The target was a YwqJ-related putative deaminase.

Target sequence: MLAGSTPVLVHNCGESAVEAAQGVADASASIRPSAARPAVAEAIRLPSGRVIASASVRGVQVRLHPAVSAVLSTVAPGARGVGHGKCGLAVCISQALFTGESPMGADAAAVIIRGNVEHPKHGFPVGPCDSCRSLSEHFKLNFVTDD

Starting minibinder sequence: DDDDKEYLSLEGALAELKKRASFKVVYIAIFSIIAFGSSDKDKKAALEKFQADATKALAELKEKNKDDPKISGKISAVRWTLNRYANLRLKALQ

Predicted structure:
Amino acid sequence: MLAGSTPVLVHNCGESAVEAAQGVADASASIRPSAARPAVAEAIRLPSGRVIASASVRGVQVRLHPAVSAVLSTVAPGARGVGHGKCGLAVCISQALFTGESPMGADAAAVIIRGNVEHPKHGFPVGPCDSCRSLSEHFKLNFVTDD
Amino acid sequence: DDDDKEYLSLEGALAELKKRASFKVVYIAIFSIIAFGSSDKDKKAALEKFQADATKALAELKEKNKDDPKISGKISAVRWTLNRYANLRLKALQ
């Protein structure tokens, strides 16, 4: 049985940016204390079908691609979210760029993380925050939301 | 508007999912089953039926839209979300 109308090479069978982000959210739900737990998980699905997902990262080992850092630096300080420069979307885009793949036009998703996977808001897709919006606009991302 | 009231029922939620994929409709329907069900047994039965019916509706919608990658992709994401959230809540009812 073939799913869909055209066979997809290896990397496109069923996983979406939303699915990947929800997987990261589920993995993050047990992080304690709550101040250490990321609030949002993000993912991108590149035109090639490659999917990259991350929650916001902690520590000084976050390596953002210079193009990502440049976009983030254009966000006015008053418009910056709490996790400015540390969001999972910035990590996802940086990883694509570091491996030579353009993130232009990728599908993107962000989902809420709560401390219990059964929480009624856990895993719910949302739009980008202000910092992530700048990245979304620059790279022409297609966020998967109801709107 | 009176049309908004039609989406509060499970029948209305299924009718909506036959027309378009929506994360909100999925979450509201499942949340309503859990929040307002009479017993764990009734919640489980209603959730299993909704999951089956909504999965079928979304699969049919995906076939209708298989030639539009963005719409088809969103339908798949909503179907995944439906199953993920329904399965999490079913596990909690055991």

Nothing here was measured in an experiment; all structures and effects on binding are computational predictions.

In the model, the first mutation, L88I, appeared to leave the binder better at binding the target. On the binder's fourth helix, L88 had rested against V117 in a target loop, and isoleucine reached both V117 and the neighboring E118. Elsewhere, binder K24 settled against target F124, and binder Y85 gained a hydrogen bond to the backbone of target E118. Isoleucine is the same size as leucine but branches closer to the main chain, a shape that may have seated the helix better against the loop. L88I was carried forward.

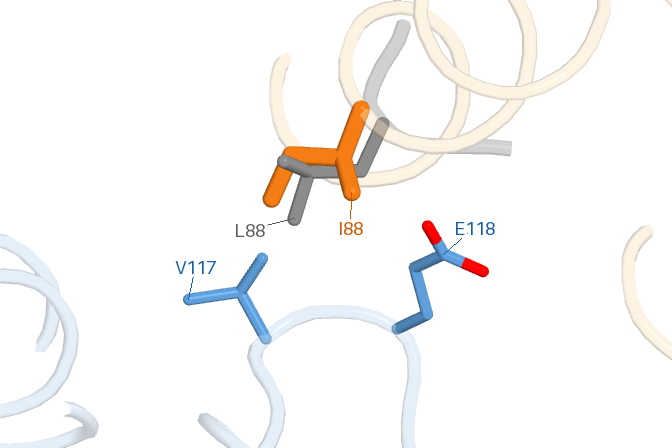
L88I beside target V117 and E118, with the old side chain in gray, the new one in orange and the target's residues in blue. Only one of the repeated predictions is pictured each time, with dashes for its possible hydrogen bonds; some don't hold up in repeat predictions, and the text doesn't count them.

After W80F, the predicted affinity was about the same as that of the best design so far. Binder W80, also on the fourth helix, had lain against E19 in a target helix and hydrogen-bonded to target Q22. Phenylalanine kept the E19 contact but, lacking a ring nitrogen, gave up the bond. This suggested that the bond contributed little and that a smaller aromatic ring was enough. The mutation was not kept.

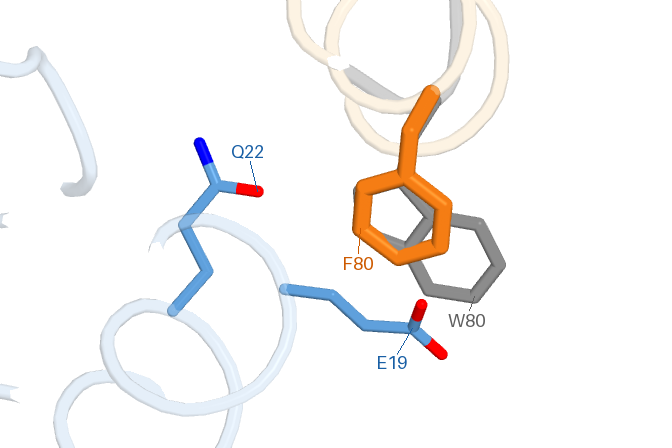
W80F with target E19 and Q22.

With I88H, modelled binding deteriorated sharply relative to the best design so far. Isoleucine had fitted against target V117 and E118, whereas the histidine variant could not be placed reliably on the target, leaving no new contacts to read. A flat, polar ring may have been a poor partner for a valine side chain. The binder retained I88.

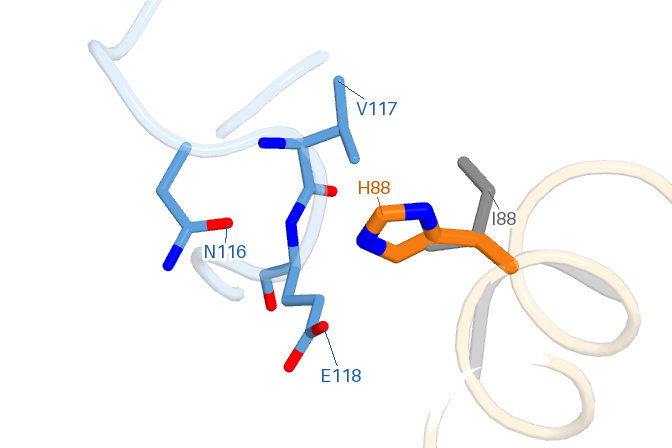
I88H, laid onto the earlier design's pose, near target N116, V117 and E118.

The I88A variant's computed affinity decreased greatly. It too had no trustworthy bound structure, but alanine's methyl group was probably too short to cover target V117 and E118 as isoleucine had. Taken together, the residues tried here suggested that position 88 needed nonpolar bulk of a particular shape. Isoleucine stayed.

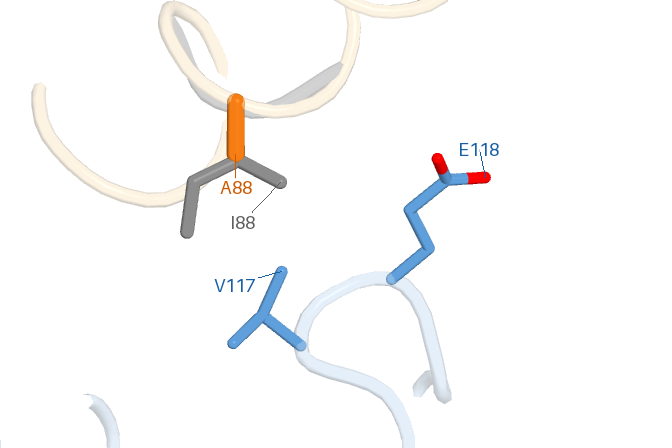
I88A, superimposed on the earlier design's pose, with target V117 and E118.

The prediction for Y85F was that it weakened binding. Binder Y85, on the fourth helix, had touched target E118 and hydrogen-bonded to its backbone. Without the hydroxyl, the ring lay against target G123 and F124 instead. The binder's second helix also lost contacts: F23 with target V18, K24 with target F124, and the hydrogen bond from Y27 to the backbone of target H122. A polar link from position 85 to the loop therefore seemed to help hold the wider interface in place. Y85F was discarded.

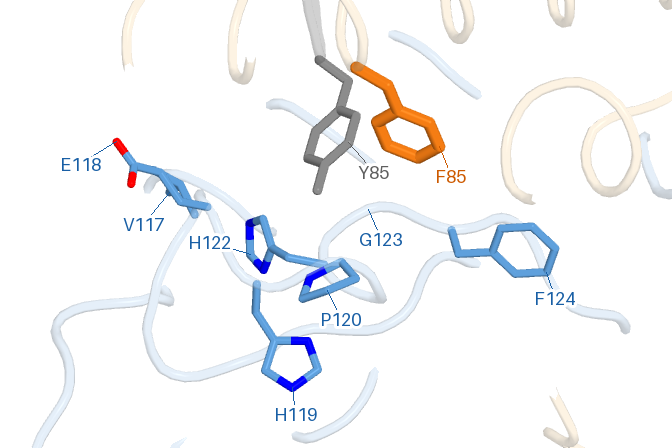
Y85F along the target loop, including E118, G123 and F124.

In the model, S22E appeared to leave the binder far worse at binding the target. Binder S22, in the loop just before the second helix, had formed a hydrogen bond with target D146. No dependable pose emerged for the variant, so the cause could only be inferred: glutamate replaced a small hydrogen-bond donor with a longer, negatively charged side chain that an aspartate would tend to repel. Serine was retained.

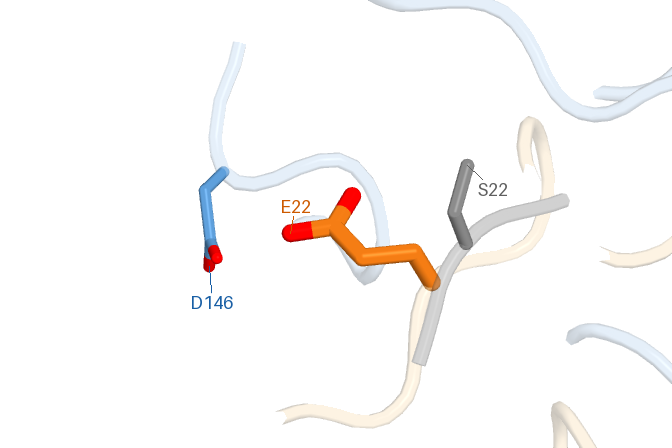
S22E and target D146.

After F31H, the expected affinity was essentially unchanged. On the binder's second helix, F31 had leaned on target P120, a common pairing of an aromatic ring with proline. The smaller histidine only grazed that proline. Since loosening the contact cost so little, it was probably not a main support of this interface. The best design so far kept F31.

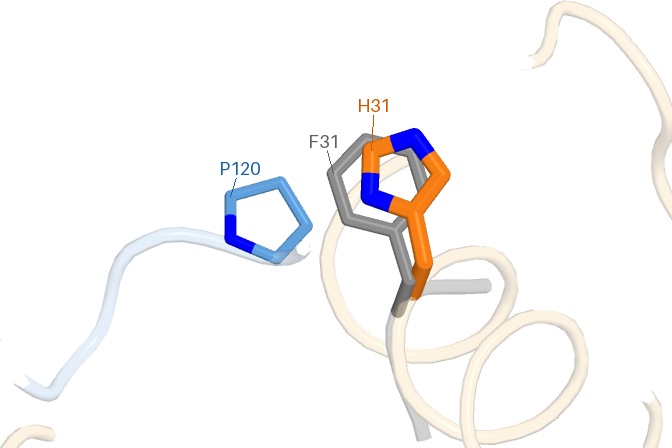
F31H next to target P120.

The next design combined A57V and R89L, and relative to the best design so far its predicted binding improved. Position 57, on the binder's third helix, had no lasting contact with the target as either alanine or valine. On the fourth helix, R89 had touched target E118 and hydrogen-bonded to its backbone, and leucine kept the touch without the bond. Leucine may have covered the nonpolar stem of E118 with less flexibility to lose, or valine may have altered the binder's own packing. Neither mutation was tested alone, so the credit could not be divided. Both were carried forward.

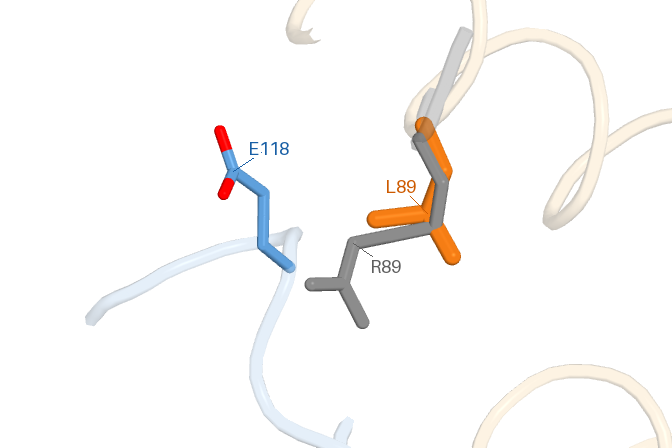
R89L beside target E118.

The modelled affinity of the variant with D3Y and L89S decreased steeply. Binder D3, in a loop near the start of the chain, had made no consistent target contact, and tyrosine there merely brushed target P120. Serine at 89 lost leucine's contact with target E118, and binder Y85 lost both its packing against E118 and its hydrogen bond to that residue's backbone. A loosened hold on the loop through the short, polar serine was a plausible cause, although D3Y could have contributed. Neither was kept.

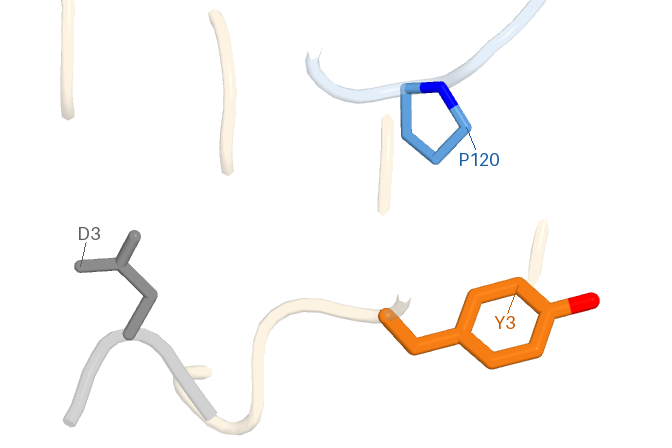
D3Y near target P120, with the old binder laid onto the new pose.

F31Y was predicted to weaken binding considerably. Tyrosine still met target P120, as phenylalanine had, but the hydrogen bonds nearby were rearranged. Binder Y27 lost its bonds to the backbone of target H122 and G123, while binder Y85 switched from the backbone of target E118 to that of H122 and F124. In this design, the added hydroxyl seemed to disturb the way those other tyrosines shared the loop. F31 remained.

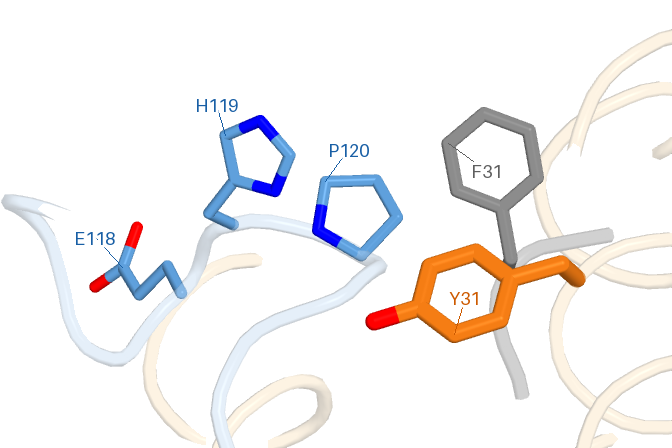
F31Y with target E118, H119 and P120.

In the model, K70Y appeared to make the binder much worse at binding the target. K70, on the binder's fourth helix, had hydrogen-bonded to target N142 in the starting design but only skimmed it in the best design so far. The tyrosine variant yielded no reliable placement. The lost positive charge or the added bulk might have mattered, but so faint a contact did not explain so large an effect. Lysine was kept.

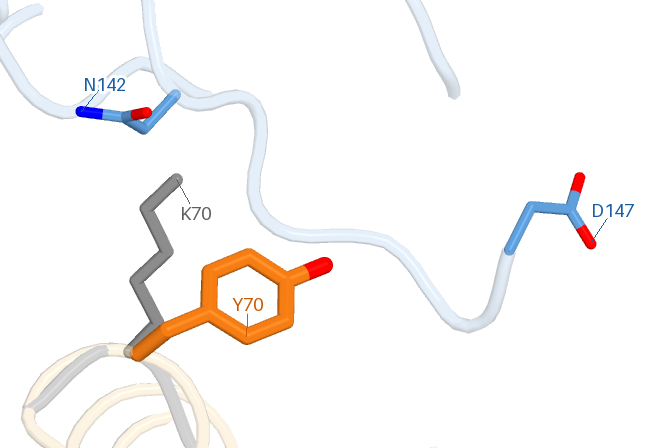
K70Y, overlaid on the earlier design's pose, with target N142 and D147.

After D3E and S22N together, the computed affinity was much lower. Binder position 3 had no stable target contact before or after. Asparagine at 22 lay against target D146 without making serine's hydrogen bond. Binder Y27 also lost its bond to the backbone of target H122, and binder Y85 lost its bond and packing with target E118. As with S22E, the result fitted a need for a small hydrogen-bonding residue beside target D146, though a role for D3E could not be excluded. Both mutations were dropped.

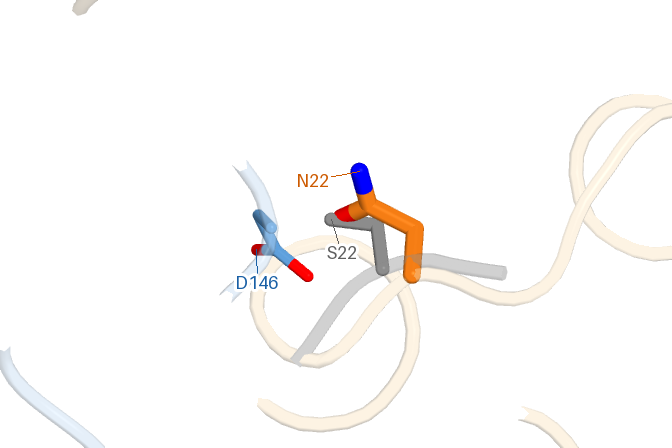
S22N beside target D146.

With Y85R, predicted binding improved over the best design so far. Tyrosine had hydrogen-bonded to the backbone of target E118, whereas arginine bonded along the backbone of V117, E118 and H119. Binder Y27 also gained packing against target H122. Arginine's long, flexible side chain ends in a group rich in hydrogen-bond donors, which suits the exposed carbonyl oxygens of a loop. The order of preference here, arginine over tyrosine over phenylalanine, suggested that donating to the backbone mattered more than having a ring. Y85R was carried forward.

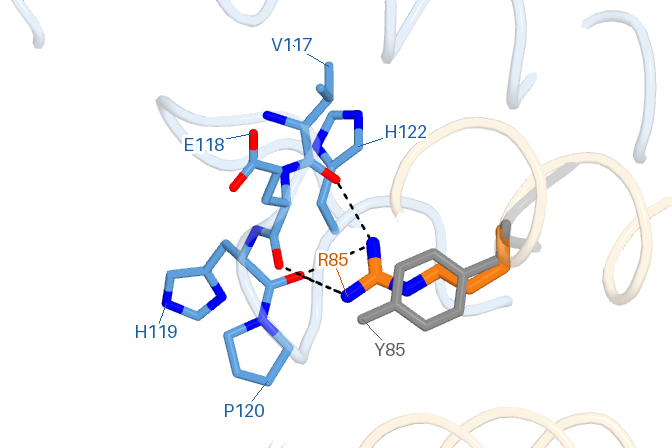
Y85R with target V117, E118, H119, P120 and H122.

In the variant carrying F31Y and D40N, the expected affinity was roughly maintained. Position 40, on the binder's third helix, made no persistent target contact in either form. Y31 kept the contact with target P120, while binder F23 gained one with target F124 and binder Y27 with target K121. F31Y had been very costly earlier, but this time Y27 kept its hydrogen bonds. Having arginine at 85 may have prevented the earlier rearrangement, although D40N was another difference between the designs. Either way, the effect of F31Y seemed to depend on the rest of the sequence. The pair was not adopted.

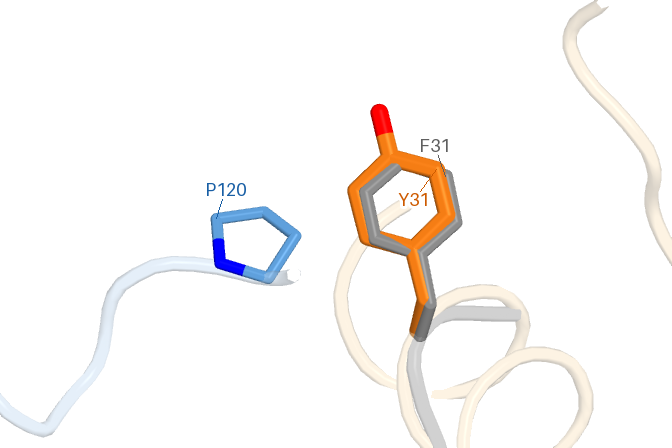
F31Y beside target P120.

The prediction for R84H was that it left binding about the same. Binder R84, on the fourth helix, had rested on target Q22 and formed a salt bridge with target D26. Histidine kept the Q22 contact and made a hydrogen bond to D26 instead. Binder W80 traded its hydrogen bond with target Q22 for packing, binder T81 lost its bond to Q22, and binder F23 lost contact with target V18. As with W80F, the target helix seemed to tolerate some reshuffling of its partners. R84 stayed.

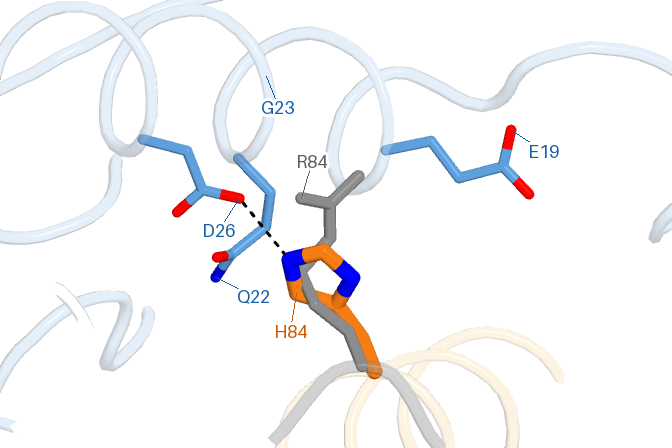
R84H facing target E19, Q22, G23 and D26.

The best design overall carried A57V, Y85R, L88I and R89L. It was predicted to bind far better than the starting design, and its interface was modelled with confidence.

Final sequence: DDDDKEYLSLEGALAELKKRASFKVVYIAIFSIIAFGSSDKDKKAALEKFQADATKVLAELKEKNKDDPKISGKISAVRWTLNRRANILLKALQ

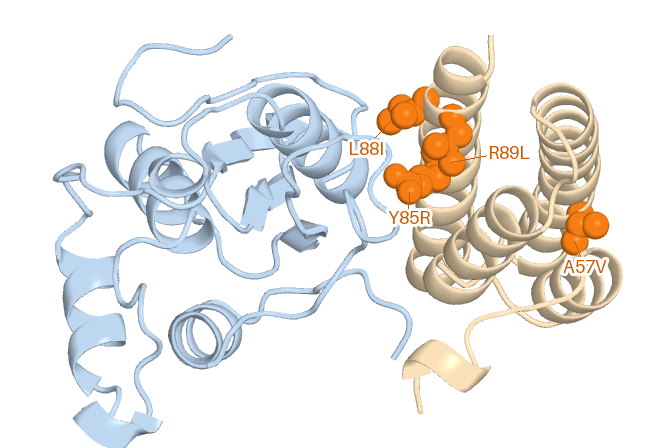
The whole final complex, with the target in pale blue, the binder in pale orange and the side chains that differ from the start as orange spheres.

The predictions favored a binder that held the target loop from V117 to F124 with both backbone hydrogen bonds and nonpolar packing. On the binder, that meant a hydrogen-bond donor at 85, with arginine the best tried, and a branched nonpolar side chain at 88, preferably isoleucine. Leucine at 89 appeared to suit target E118, though it was only tested alongside another mutation. Binder Y27 bonded to the same loop's backbone, and several poorer designs lost part or all of that bonding. At target D146, the predictions favored the small hydroxyl-bearing side chain of binder S22. Binder F23, K24 and K74 supplied aromatic packing, backbone hydrogen bonds and a salt bridge there, but like Y27 they were never varied.

There was more freedom against the target helix, where the binder tolerated tryptophan or phenylalanine at 80 and arginine or histidine at 84. Phenylalanine or histidine served at binder position 31, while tyrosine there depended on context. The predictions argued against histidine or alanine at 88, phenylalanine at 85, glutamate at 22 and tyrosine at 70, and, less certainly because each came with a second mutation, against asparagine at 22 and serine at 89.